A lone arginine stood out on the otherwise largely nonpolar, methionine-rich site considered here. The site belonged to an acyl-CoA synthase from Intrasporangiaceae, of which the sequence may represent a single domain, and the binder was a helical miniprotein of 85 residues.

Target sequence: MTDIDPTSFATMAPAEFAATVKKLSDKEINELMGGEHRQAILDAIFNRFPTLFNAEKAAGADARVNWRITGGPDGTDDTYAVVVKDGACSVEKSPTEEPKTSIMLGPAEFAKLITGSGNPTMMVMMGKIKARGDLSAAMAFQNWFDTPKA

Starting binder: SIKEFLKKLEKKHDKIKKRVLNGELDGLEDEVLEAIKMYEKEKKNMDKDDEEKIEKAQYYYFTFMLLYNDLRNGDDDEDFKKYFQ

Computed backbone of the complex, before any changes:
């Protein structure tokens, strides 16, 4: 199936993480994210956001962006908030506060987005990524983070 | 009305999407900009009580803004060429 040990995602360097994810097919990503390792993988991915955050590029930013990842066991979704305020980035699992922006996508699309291996505009135009709320914040968000390239 | 406005946005979106999928980029930046300007000029016609239609209109606007940004930055840009690979 895959040669990758999902439990190692939490300890990988960002570039190694991106290279590892790029080796997986959409089917493999969906199977992995639909199984028992989903929570650990999502936690690992979102916990990297603060380490990838570029405070200089995000100067003056104040946004709460919810990421709703579909495709869980039995069709469940998981939501994480990425919060940028006062030059800092934090992550909240299962947030209850109203976000400025909400983004919803499947695991394969999410993997492509975070590794820079897919076209976000085309994914939105094809309805694979859905966004609500302050769409200017959604557009600016990617500039606030240093995308690892393998 | 918001129904008529949404229908105009949908037609623009469908035409632009078809052009992108076919690789027909000549003059596309101007067409996308026109769609953006149409939204900005007429967004006051959106009825606040029709949340579903407001969300659809905002979705189309979002696609136009993303594409416009890509087209402006992308004549020889590797990210821009991803539309066709």
């Amino acid at each position: 199936m895959t040669d990758i040990d999902p439990t190692s995602f939490a300890t990988m360097a960002p570039a190694e993480f991106a290279a590892t994810v790029k080796k997986l097919s959409d089917k493999e990503i969906n199977e992995l994210m639909g199984g028992e390792h989903r929570q650990a993988i999502l936690d690992a991915i979102f916990n990297r956001f603060p380490t990838l955050f570029n405070a200089e590029k995000a100067a003056g930013a104040d946004a709460r962006v919810n990421w709703r990842i579909t495709g869980g066991p039995d069709g469940t979704d998981d939501t994480y908030a990425v919060v940028v305020k006062d030059g800092a980035c934090s992550v909240e699992k299962s947030p209850t506060e109203e976000p400025k922006t909400s983004i919803m996508l499947g695991p394969a699309e999410f993997a492509k987005l975070i590794t820079g291996s897919g076209n976000p505009t085309m994914m939105v135009m094809m309805g694979k990524i859905k966004a609500r709320g302050d769409l200017s914040a959604a557009m600016a968000f990617q500039n606030w983070f240093d995308t690892p390239k393998a | 009305s918001i129904k008529e406005f949404l229908k105009k946005l949908e037609k623009k979106h469908d035409k632009i999407k078809k052009r992108v999928l076919n690789g027909e980029l000549d003059g596309l930046e101007d067409e996308v900009l026109e769609a953006i300007k149409m939204y900005e000029k007429e967004k006051k016609n959106m009825d606040k009580d029709d949340e579903e239609k407001i969300e659809k209109a905002q979705y189309y606007y979002f696609t136009f803004m993303l594409l416009y940004n890509d087209l402006r930055n992308g004549d020889d840009d590797e990210d821009f060429k991803k539309y066709f690979q």

None of the binders was made or assayed, and every structure and binding effect described is a prediction.

In the starting model, the binder's third helix lay against target T121, V124, L135 and M139, with its E55 forming a salt bridge to the arginine, R132. Its first helix covered target M122, M125 and M126. Each round was compared with the best design so far, termed the reference.

The first round's substitution, L to M at position 66, was predicted to leave binding essentially unchanged. On the third helix, leucine had packed against target T121, V124 and M139. Methionine kept T121 and V124 but exchanged M139 for P120, while binder F62 also lost M139. One flexible nonpolar side chain apparently served as well as the branched one, and the reference was kept.

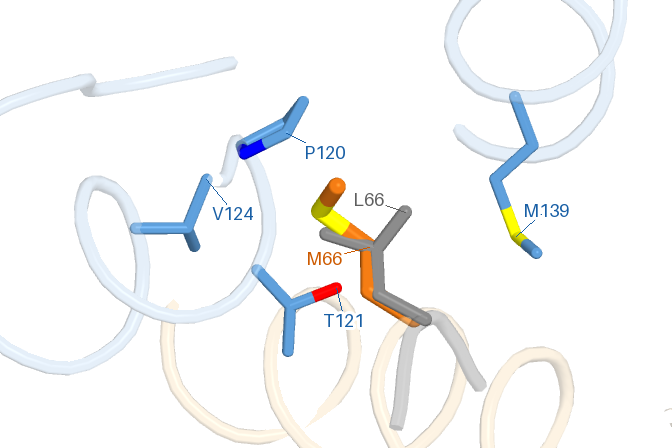
L to M at position 66 beside target P120, T121, V124 and M139, with the old side chain gray, the new one orange and target residues blue. These views use one predicted model apiece and draw its polar contacts as dashes; some don't hold up in repeat predictions, and the text doesn't count them.

Carrying I to V at position 16, E to L at 55, F to R at 62 and M to Q at 65, the binder formed a far weaker predicted interaction in round two. No reliable pose emerged. Binder I16 had only grazed target M125, but E55 had paired with R132, F62 had nestled among V124, A131, L135, A138 and M139, and M65 had touched M139. Losing the salt bridge or placing polar groups on nonpolar surface could each have contributed.

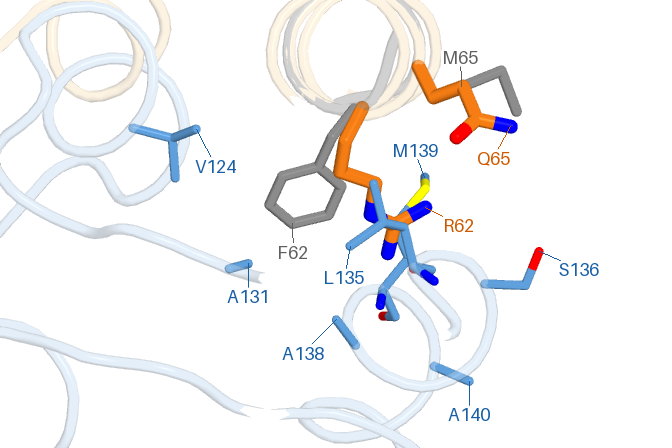
F to R at position 62 and M to Q at 65, overlaid on the earlier pose near target V124, L135 and M139.

Under F to Y at position 62 alone, in round three, the modelled interface became much weaker, with no dependable placement of the binder. Tyrosine added only a hydroxyl, suggesting that the pocket between target V124, L135 and M139 had neither room nor a partner for a polar group.

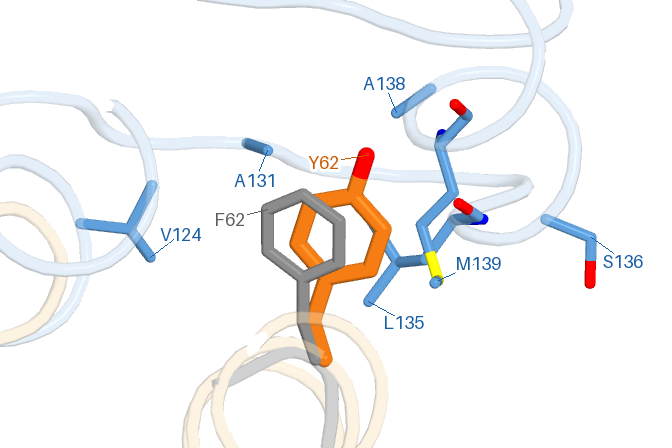
F to Y at position 62, overlaid on the earlier pose among target V124, A131, L135 and M139.

In round four, L to V at position 21 sharply weakened predicted binding and left the pose uncertain. This first-helix leucine had rested on target M126. Valine is shorter and less suited to helices, so either reach or helix stability may have suffered.

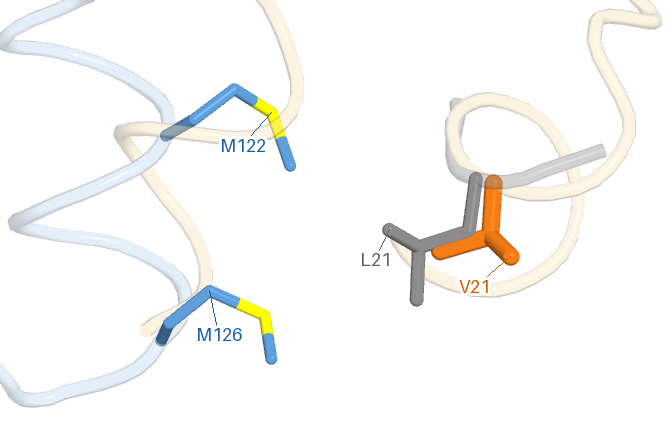
L to V at position 21, overlaid on the earlier pose near target M122 and M126.

With L to Y at position 67, the binder of round five was expected to interact far more weakly than the reference. Leucine had fitted against target T121 and M125, whereas the variant had no credible pose. The ring's bulk or its hydroxyl might have been responsible.

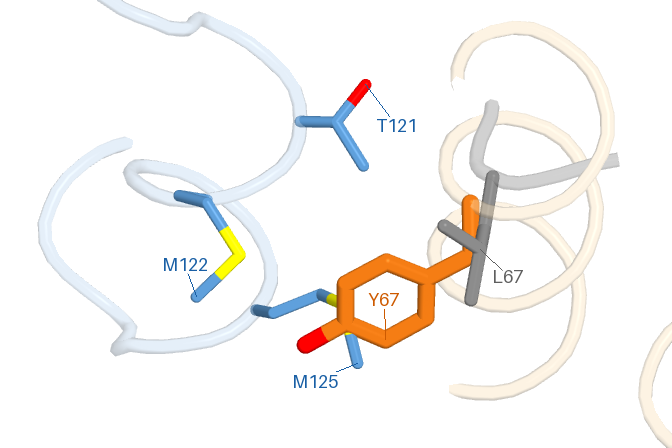
L to Y at position 67, overlaid on the earlier pose near target T121, M122 and M125.

Round six combined K to I at position 17, T to I at 63, L to R at 67 and Y to N at 83, under which the computed interface became much weaker. Binder K17 had lain on target M125 and M126, T63 on V124 and M125, L67 on T121 and M125, and Y83 on N119. Without a trustworthy pose, the loss could not be assigned to any one substitution.

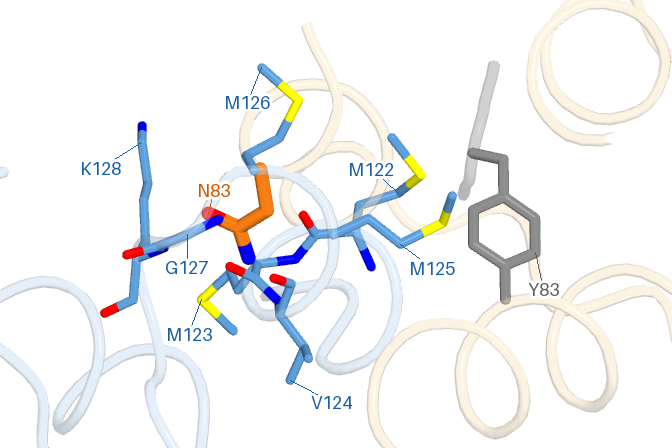
Y to N at position 83, overlaid on the earlier pose with target M122 through K128.

L to F at position 67, in round seven, greatly weakened predicted binding, again leaving the binder's placement unresolved. Since phenylalanine lacks tyrosine's hydroxyl, size or shape became the likelier explanation: the space beside target T121 and M125 seemed to suit leucine better than a rigid ring.

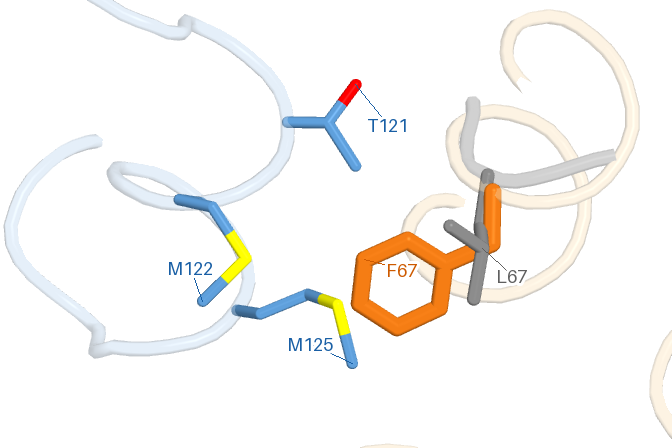
L to F at position 67, overlaid on the earlier pose beside target T121, M122 and M125.

Carrying Y to F at position 59 in round eight, the binder roughly matched the reference in predicted affinity. This third-helix tyrosine had both packed on target V124 and hydrogen-bonded to its backbone. Phenylalanine retained only the packing, implying that the bond was worth little. The substitution was not adopted.

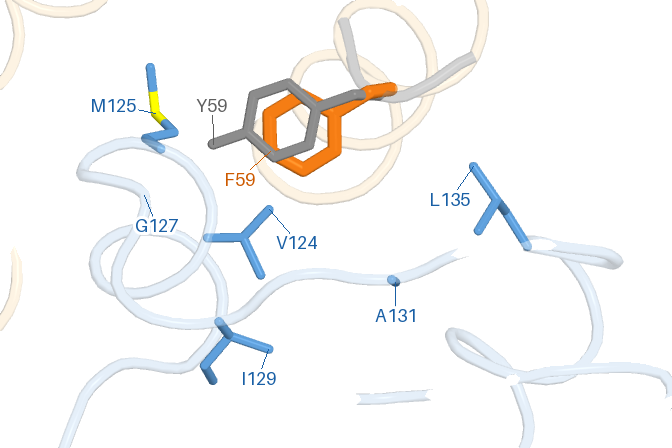
Y to F at position 59 near target V124, M125 and A131.

Under K to F at position 82, the interface of round nine was predicted to become far weaker, and no convincing pose was found. This fourth-helix lysine had made no steady contact with the target, so the contacts offered no explanation.

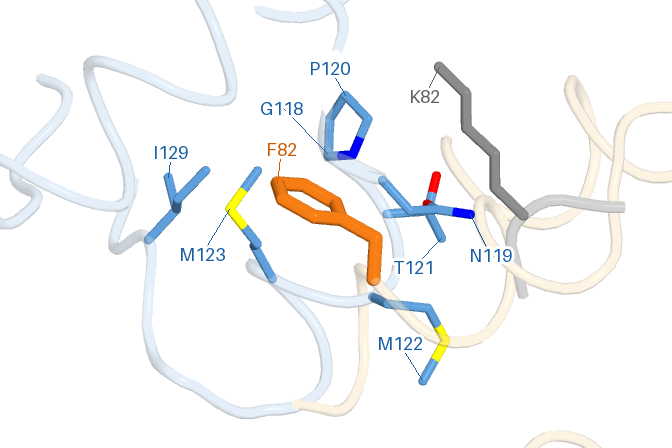
K to F at position 82, overlaid on the earlier pose with target N119, P120 and T121.

In round ten, V to G at position 20, L to V at 21, L to E at 66 and Y to F at 83 together weakened modelled binding severely. The original residues had touched target M122, M126, the T121–V124–M139 patch and N119, respectively, and the variant could not be placed reliably. Valine at 21 had already been damaging alone; glycine in a helix and a charge on nonpolar surface may have compounded it.

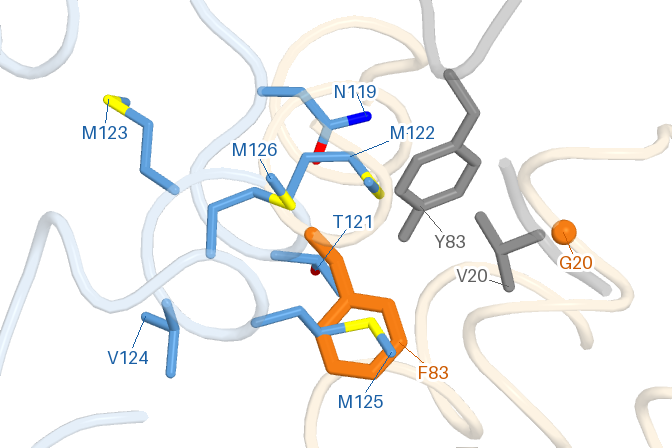
Y to F at position 83 and V to G at 20, overlaid on the earlier pose near target N119 and M122.

With I to V at position 16, L to H at 21, Y to F at 59 and F to L at 62, the binder of round eleven formed a much weaker predicted interaction, without a settled pose. Phenylalanine at 59 had been neutral alone, and I16 had been marginal. Suspicion therefore fell on a polar histidine facing target M126 and a leucine underfilling the pocket by L135, though neither was isolated.

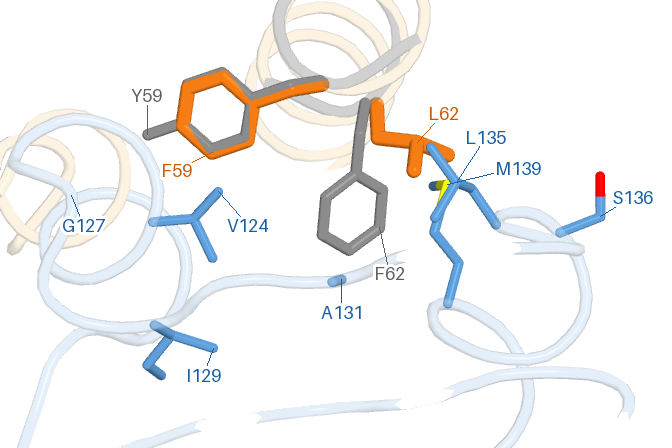
F to L at position 62 and Y to F at 59, overlaid on the earlier pose near target V124, L135 and M139.

Under Y to T at position 59, in round twelve, the computed interface became far stronger. Threonine gave up tyrosine's contacts with target V124 and hydrogen-bonded to the backbone of A131, in a strand. Binder Q58 gained a bond to the G133 backbone and V20 reached M125, while L21 left M126 and L67 left M125. Because removing only the hydroxyl had changed little, the short polar side chain probably let the helix settle closer to the strand. This design became the reference.

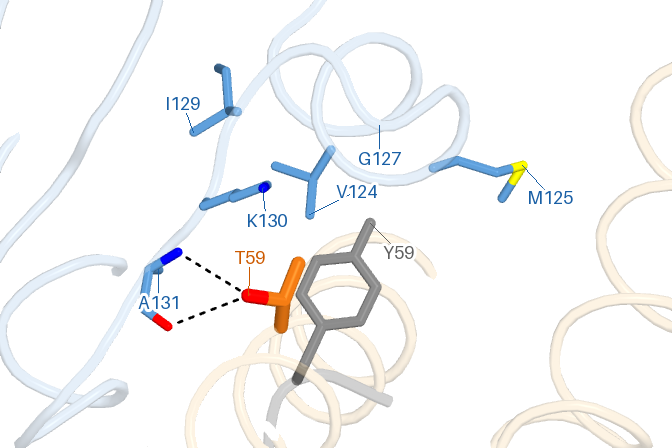
Y to T at position 59 near target V124, K130 and A131.

In round thirteen, K to E at position 48, Q to S at 58, Y to K at 61 and F to A at 84 strengthened predicted binding. Serine 58 still packed on target R132 but bonded to the A131 backbone instead of G133. Lysine 61 lay on L135 as tyrosine had, presumably through its aliphatic stem. Alanine 84 newly brushed S136, and loop position 48 stayed clear of the target. No substitution could be credited individually, and all four entered the reference.

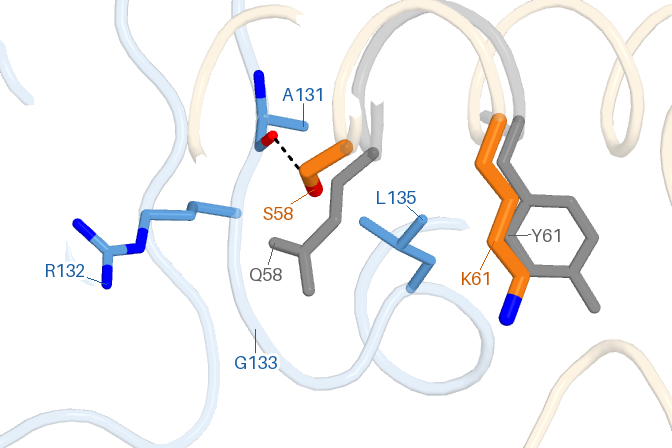
Q to S at position 58 and Y to K at 61 beside target A131, R132, G133 and L135.

Carrying Y to F at position 83, the binder of round fourteen was expected to bind about as well as the reference. Tyrosine by then had no steady target contact, and phenylalanine packed on N119. That peripheral contact apparently added little, and tyrosine was retained.

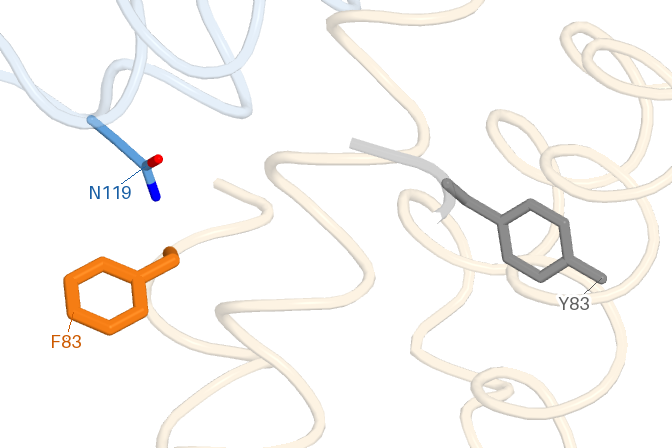
Y to F at position 83 near target N119, with the old binder overlaid on the new pose.

Under H to F at position 13, in round fifteen, the predicted interface became weaker. This first-helix histidine had packed on target M125 and hydrogen-bonded to its backbone. Phenylalanine preserved the packing but had no polar atom to offer, which plausibly explained the loss.

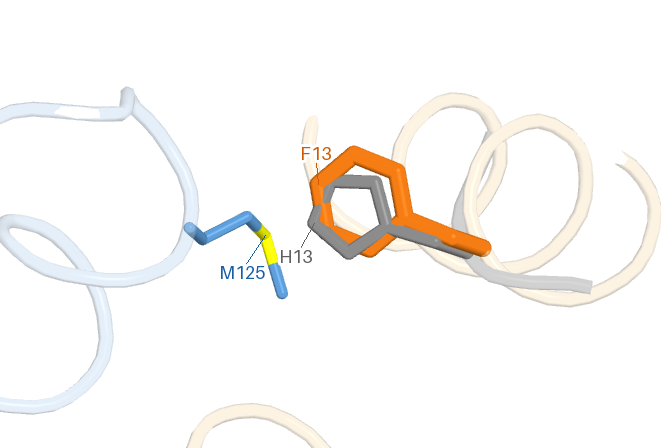
H to F at position 13 beside target M125.

F to Y at position 80, in round sixteen, left predicted binding about the same. The fourth-helix ring moved from target M139 to M122, apparently trading one methionine for another without profit, and the reference stood.

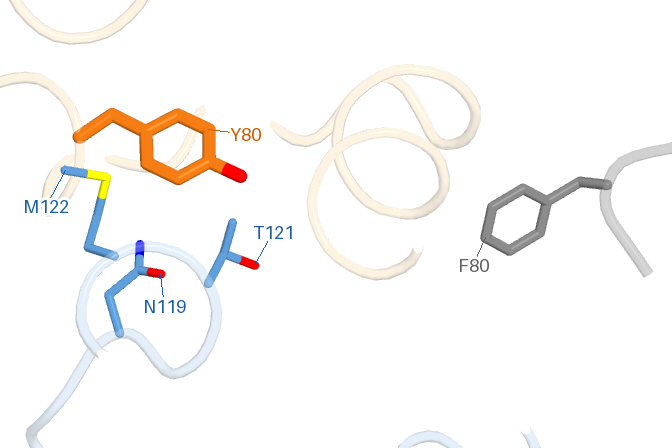
F to Y at position 80 near target N119, T121 and M122, with the old binder overlaid on the new pose.

The best design was thus that of round thirteen, carrying T59, E48, S58, K61 and A84. Its interface was modelled with confidence, and its predicted binding far exceeded that of the starting binder.

Final binder: SIKEFLKKLEKKHDKIKKRVLNGELDGLEDEVLEAIKMYEKEKKNMDEDDEEKIEKASTYKFTFMLLYNDLRNGDDDEDFKKYAQ

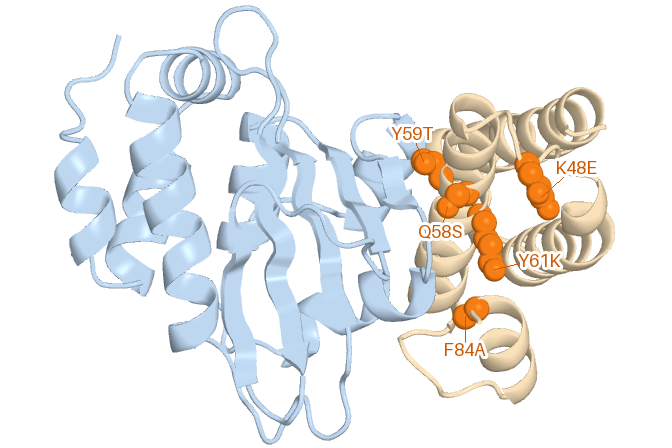
The final complex, with the target pale blue, the binder pale orange and side chains differing from the start as orange spheres.

Overall, the predictions favored a nonpolar core edged by hydrogen bonds to the target's backbone. The core comprised binder F62 among target V124, L135 and M139, leucine or methionine at 66, and leucine at 67 beside T121. At the edges, they favored a small polar threonine at 59 against target A131 and histidine at 13 against M125. Serine 58, the E51 salt bridge to target R132 and the D70 bond to T121 accompanied these, though none was tested alone. They disfavored a hydroxyl on the ring at 62, aromatic rings at 67 and, for less clear reasons, valine at 21 and phenylalanine at 82.